The target was 2-aminomuconate deaminase from Pseudomonadota.

Target sequence: MKPFEATITAVPTRTGEVVIPVELRADVDQFHYAPARRAGDFVYLSGIVAANGETKPMNAEGFRLELRRVFTLIARLLHACGARLEDVVELQMFHVFGSDRLALDKAGQLAVIAAVRDEFFAAPYPAAVELAVAELNPDGGLVEIKATAFAPLPG

Starting minibinder sequence: SDEDYTPEQMALLIRAIAKQFAQQLKNFGGKFAKTILEGIKEVLAELNDEQKKLFKELFEEYMSQ

The predicted pose of the binder on its target:
């Protein structure tokens, strides 16, 4: 997407760059992390948390919308680093099950996550790990998703 | 590569950005208000009139939560 290119800051590093979309500038300044970091041919994204900042319980449809938001941000960060979703070689997913913030059991939560993931990732799929955690750093977070891409630059 | 977003993908992107700015204002209060408001201006400058309307509606929705 070209209309938002002017809203991304790229900070050179010795081995590549850090990219900071405008909507994450304050988070970087507050929490001191790179939203995305290119090191040579690899692009490392920080984890993005679904249901970050949600104060009310959501149903399956609200959760789908929140998950689409998360994967859309992942795609934006990859694009800012010159990568695409198909360049993602690894997804790590950290689930909080049984939350009072989501009106789904574990199986329902996983089914919604898998269905939305399939909207963004097609065969031959990234490598993946998924596990349950007691909680995520943001209050009420339901899943944290971290992507790593291999995306050599042209040349 | 250089890819165009579909209207549905663009609406999701606008929602994601609006939520992020709203969360920042709620979480950080006045500490980063200038940075956040300048960032909102930068995003609005990239949007057409229909997209600006959507952004403002979603931003206000998230601010009210």
């Amino acid at each position: 997407m070209k209309p938002f290119e002017a809203t991304i800051t790229a900070v050179p590093t010795r081995t590549g760059e850090v990219v900071i979309p405008v909507e994450l500038r304050a988070d970087v300044d507050q929490f001191h992390y790179a939203p995305a970091r290119r090191a040579g041919d690899f692009v490392y994204l920080s984890g993005i948390v679904a249901a970050n900042g949600e104060t009310k319980p959501m149903n399956a449809e609200g959760f789908r919308l929140e998950l689409r938001r998360v994967f859309t941000l992942i795609a934006r960060l990859l694009h800012a680093c010159g990568a695409r979703l198909e360049d993602v070689v690894e997804l790590q997913m950290f689930h909080v099950f049984g939350s009072d913030r989501l009106a789904l059991d574990k199986a329902g939560q996983l089914a919604v996550i898998a269905a939305v993931r399939d909207e963004f990732f097609a065969a031959p799929y990234p490598a993946a790990v998924e596990l349950a955690v007691a909680e995520l750093n943001p209050d009420g977070g339901l899943v944290e998703i971290k992507a790593t891409a291999f995306a050599p630059l042209p040349g | 590569s250089d890819e165009d977003y579909t209207p549905e993908q663009m609406a999701l992107l606008i929602r994601a950005i609006a939520k992020q700015f709203a969360q920042q204002l709620k979480n950080f209060g006045g500490k980063f208000a200038k940075t956040i408001l300048e960032g909102i201006k930068e995003v609005l400058a990239e949007l057409n009139d229909e997209q600006k309307k959507l952004f403002k509606e979603l931003f206000e929705e998230y601010m009210s939560q």

All structures and binding outcomes described here were predicted by computation, not measured.

Round 1 tried A16I on the starting design and produced a predicted loss. In the binder's first helix, A16 had rested against target R69. Isoleucine kept that contact and reached target T72, but binder L12 came away from target R68, and binder L13 from target T72 and R76. New contacts farther off, binder E42 with target V22 and binder E46 with target T7, did not make up the difference. The branched side chain probably took up room that the neighbouring leucines needed to settle against the target helix. The starting design remained the incumbent.

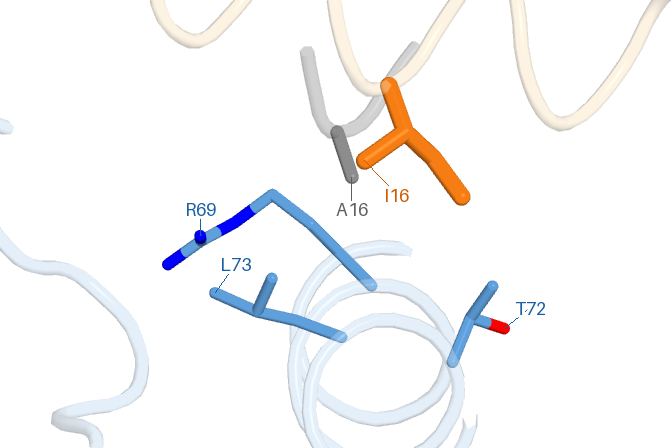
A16I is shown with target R69, T72 and L73, with the old side chain in gray, the new one in orange and target residues in blue. Dashes in these pictures mark polar contacts in a single prediction; only those that persist from model to model count as bonds in the text.

Round 2, Q23H, left predicted binding about where it was. Glutamine and histidine alike only grazed target N52 and G53, suggesting a peripheral position. Elsewhere, binder D4 gained a hydrogen bond to the backbone of target M1, while binder K31 lost its hydrogen bond to target Q30 and binder T35 parted from target R25. The substitution was not kept.

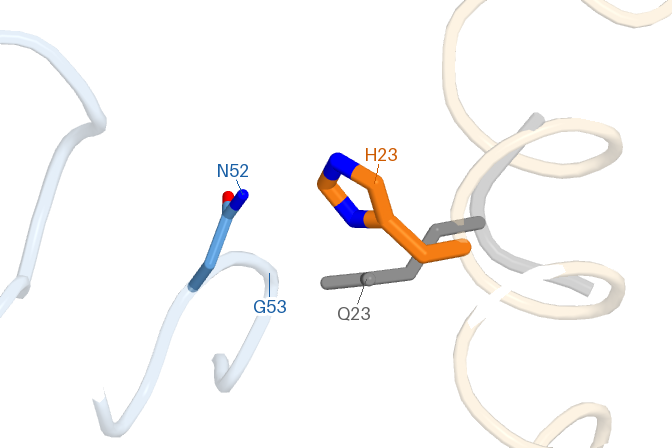
Q23H is shown beside target N52 and G53.

In round 3, E46Q made no appreciable difference to the prediction and was set aside. Glutamine lay against target F4 just as glutamate had. The two have nearly the same shape, so the negative charge appeared to matter little to this contact.

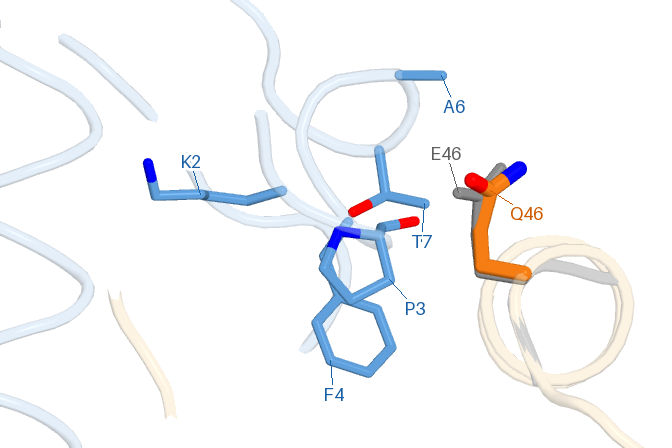
E46Q is shown with target K2, P3, F4, A6 and T7.

S1L, in round 4, came out level with the incumbent. The serine at the binder's N-terminus had only brushed target H79 and R84, whereas leucine made a fuller contact with H79. A contact at the tip of a probably mobile loop may be worth little, and serine stayed.

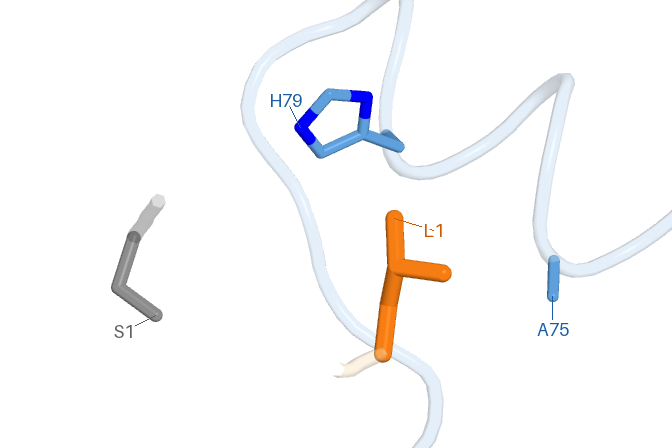
S1L is shown near target A75 and H79, with the old binder laid onto the new pose.

Round 5 tested M10Y, with neither a predicted gain nor a loss. Binder M10 had leaned on target F4, and tyrosine leaned on the adjacent P3 instead. Exchanging one nonpolar contact for another along the target's N-terminal loop looked like an even trade, and the incumbent stood.

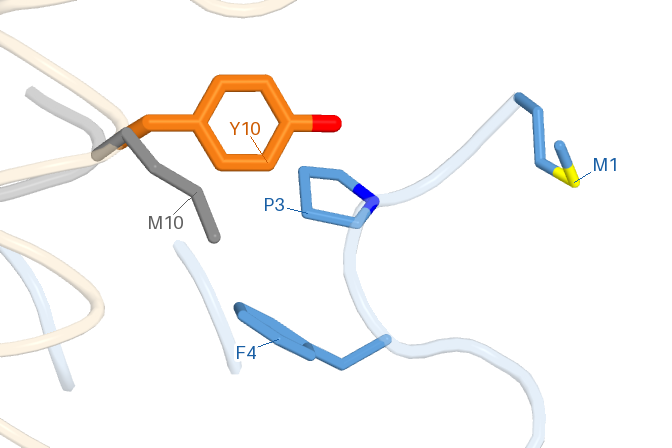
M10Y is shown with target M1, P3 and F4.

With F21K, round 6 brought a large predicted loss. The ring of binder F21 had covered target V22 and E23, and the lysine variant could not be placed reliably on the target, so its contacts could not be read. Lysine might seem a natural partner for that glutamate, but the result suggested that the site depended on nonpolar packing against the valine and the glutamate's carbon chain. The ring may also have supported the binder's own fold. F21 was retained.

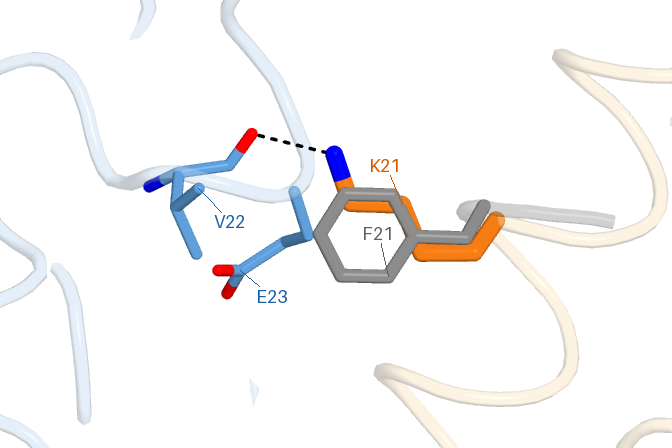
F21K is shown with target V22 and E23.

Round 7's substitution, M10I, was neutral in the prediction. Isoleucine gave up methionine's contact with target F4 and found no consistent partner, while binder D4 gained a hydrogen bond to the backbone of target M1. Together with M10Y, this suggested that position 10 was dispensable for holding target F4, which several other binder residues also touched. Methionine stayed.

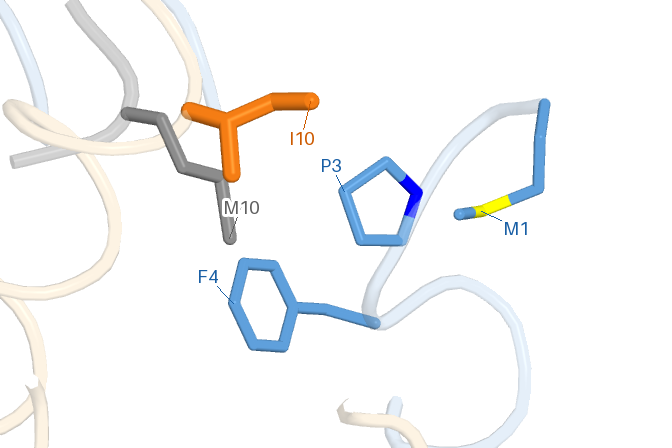
M10I is shown with target M1, P3 and F4.

The prediction hardly moved for S1D in round 8. Aspartate made no lasting contact with the target, where serine had been at the fringe of target H79 and R84. Small polar, hydrophobic and acidic residues had now performed alike at the binder's first position, and the incumbent was unchanged.

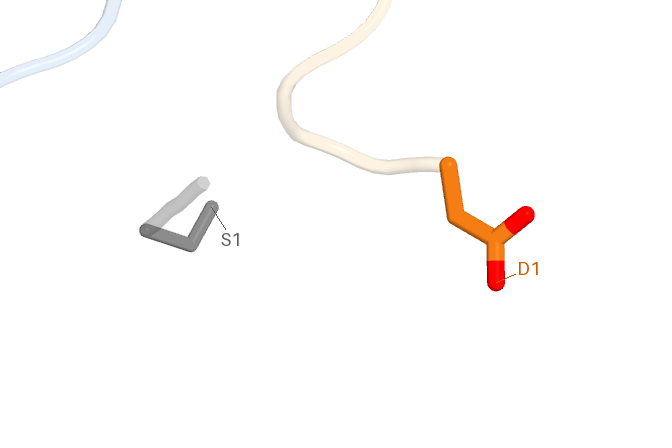
S1D is shown with the old binder laid onto the new pose and no target residue close enough to be drawn.

Round 9 introduced E46Y and roughly tied with the incumbent. The binder side chain left target F4 and lay against target A6 and T7 instead. As at position 10, shifting a contact along the target's N-terminal loop seemed to bring no net benefit, and the tyrosine was not carried forward.

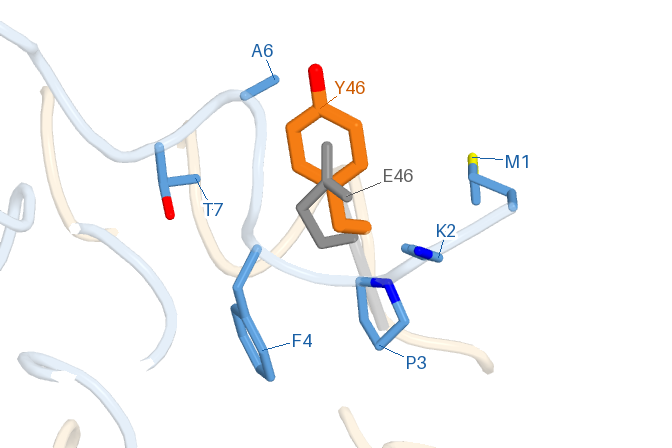
E46Y is shown with target M1, K2, P3, F4, A6 and T7.

In round 10, I36F caused a large predicted loss. Binder I36 had sat against target A26, and with phenylalanine there was no trustworthy model of the complex. An alanine on a target helix lets a partner approach closely, and binder Q24, F28 and F32 already surrounded this one. A rigid ring plausibly overfilled the space or disturbed the binder's own packing, although no new contacts were available to confirm either idea. Isoleucine was kept.

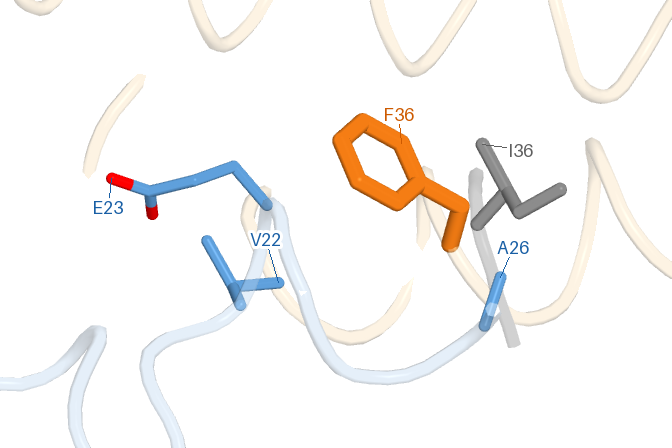
I36F is shown with target V22, E23 and A26.

I17H followed in round 11 and gave a predicted loss. Histidine preserved isoleucine's contacts with target F4 and E23 and added a hydrogen bond to E23. Binder K19 also gained packing with target E66, binder E42 met target V22, and binder E46 formed a hydrogen bond to the backbone of target F4. Against that, binder L13 lost target R76, binder R15 lost target L65, and binder K31 lost its hydrogen bond to target Q30. A polar ring probably fitted this central site less well than an aliphatic side chain, and the new hydrogen bonds may not have repaid the cost of removing it from water. The substitution was dropped.

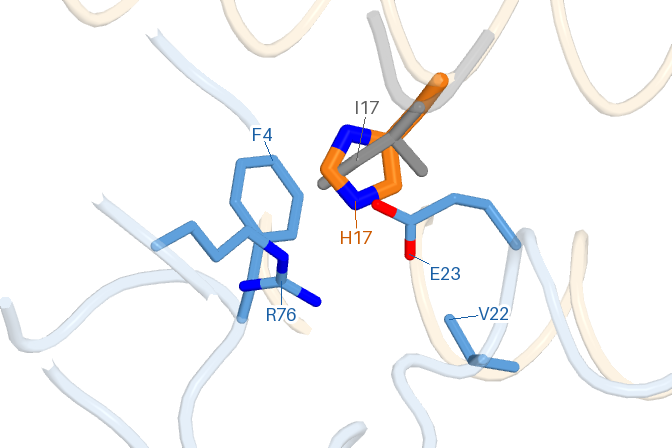
I17H is shown with target F4, V22, E23 and R76.

Round 12 tried F32W, and predicted binding held steady. Binder F32 had touched target A26, D29 and Q30. Tryptophan kept D29 and Q30, let go of A26 and formed a hydrogen bond to Q30, while binder K31 lost its own bond to that residue. The position evidently had room for a larger aromatic, but one hydrogen bond seemed merely to replace another. The starting design was still the incumbent.

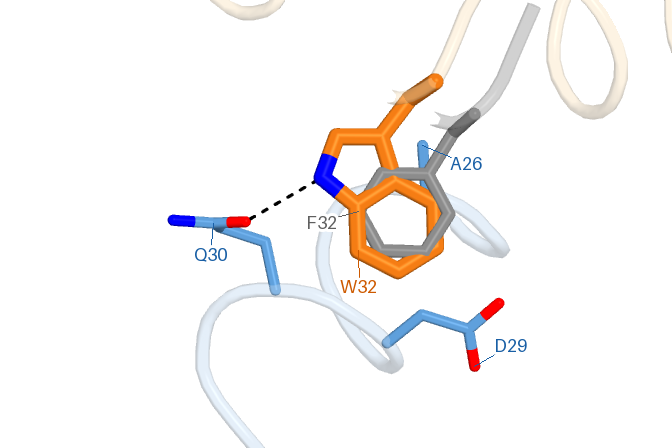
F32W is shown with target A26, D29 and Q30.

Round 13, K19Y, yielded a predicted gain. Binder K19 had formed salt bridges with target E54 and E66, but it also lay against target R69, bringing like charges together. Tyrosine gave up the salt bridges and kept the R69 contact. Aromatic rings pair well with arginine, so a likely reading was that relief from repulsion and better packing outweighed the lost ion pairs. Other shifts may have contributed: binder E3 met target K2 and binder Q65 met target E54, while binder A16 parted from target R69. The K19Y design became the incumbent.

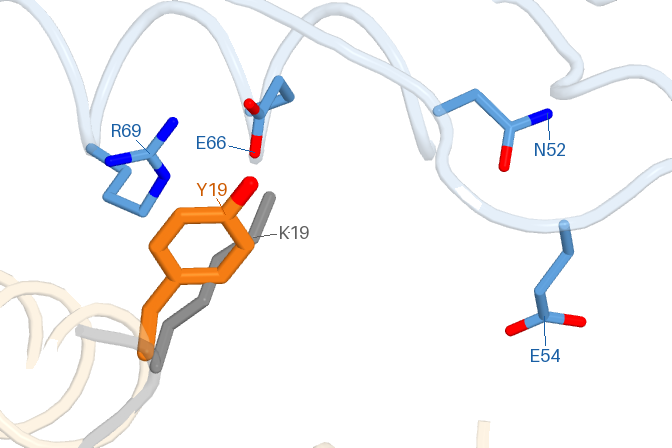
K19Y is shown with target N52, E54, E66 and R69.

Q24A, made on that incumbent in round 14, was a predicted gain. Binder Q24 had formed a hydrogen bond to the backbone of target E23 and lain against target A26 and D27. Alanine scarcely reached A26 and D27, and the contact between binder E3 and target K2 disappeared too. The contacts alone did not explain the gain. Alanine favors helix formation and avoids confining a flexible polar side chain at a close interface, either of which might have helped. The incumbent now carried K19Y+Q24A.

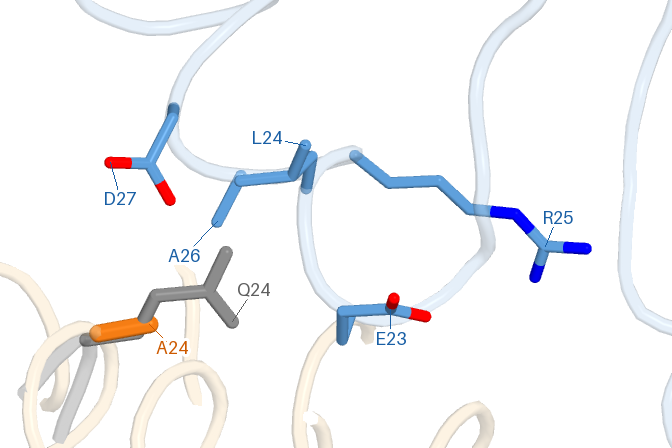
Q24A is shown with target E23, L24, R25, A26 and D27.

In round 15, Q20N led to a predicted gain. Binder Q20 had touched target E23, L24 and L73, and asparagine, shorter by one methylene, kept E23 and L24 without reaching L73. No new interaction accounted for the result. The shorter amide may simply have fitted more easily, with less flexibility to lose on binding. It was carried forward, making the incumbent K19Y+Q20N+Q24A.

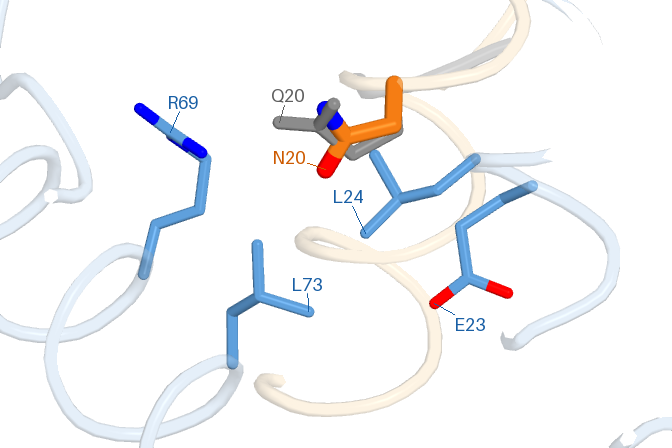
Q20N is shown with target E23, L24, R69 and L73.

Round 16 tested Y19L and returned a predicted loss. Leucine still lay against target R69, binder A16 gained contacts with target R69 and T72, and binder N20 formed a hydrogen bond to that arginine. However, binder Y5 lost its hydrogen bond to target H79, binder L12 lost target T72, and binder R15 lost target L65. Because leucine is also uncharged, tyrosine's advantage probably went beyond removing lysine's charge. Its flat ring may have suited the arginine better, or kept the binder helix better seated. Tyrosine was retained.

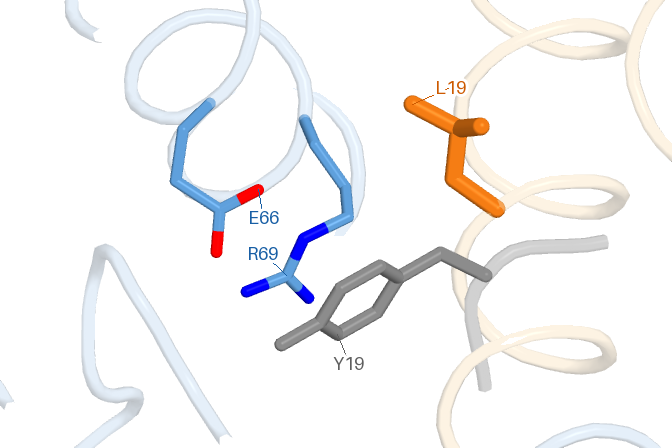
Y19L is shown with target E66 and R69.

The best design overall was K19Y+Q20N+Q24A, which showed a large predicted gain over the start and had a confidently modelled interface.

Final sequence: SDEDYTPEQMALLIRAIAYNFAQALKNFGGKFAKTILEGIKEVLAELNDEQKKLFKELFEEYMSQ

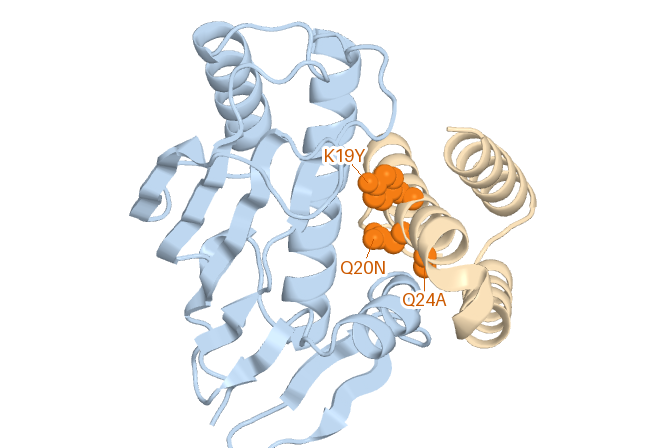
The whole final complex is shown with the target in pale blue, the binder in pale orange and the side chains that differ from the start as orange spheres.

For this target, the predictions favored a largely nonpolar binder face spanning three patches. Binder L12, L13, R15 and Y19 followed the target helix from L65 to R76. Binder I17, N20, F21, F28, F32 and I36 covered the target's helical stretch from V22 to F31, with a salt bridge from binder E42 to target R25 alongside. Binder M10, L13, I17, V43, E46 and L47 gathered around target F4. Several of these, including binder L13 and F28, were never substituted, so their importance rested on modelled contacts alone.

Among the binder positions tested, the predictions favored an aliphatic side chain at 17, phenylalanine at 21 and isoleucine at 36. They preferred tyrosine at 19, facing target R69, to either lysine or leucine, and shorter side chains where the binder crossed target E23 to D27, namely asparagine at 20 and alanine at 24. Binder position 32 accepted either aromatic tried, while 1, 10, 23 and 46 tolerated their substitutions without benefit. The changes most disfavored were lysine at 21 and a bulky ring at 36, followed by a branched residue at 16, a polar ring at 17 and leucine in place of the ring at 19. Added hydrogen bonds and salt bridges were a poor guide by themselves, and the predictions appeared to favor side chains whose size and shape let the binder sit closely against the target.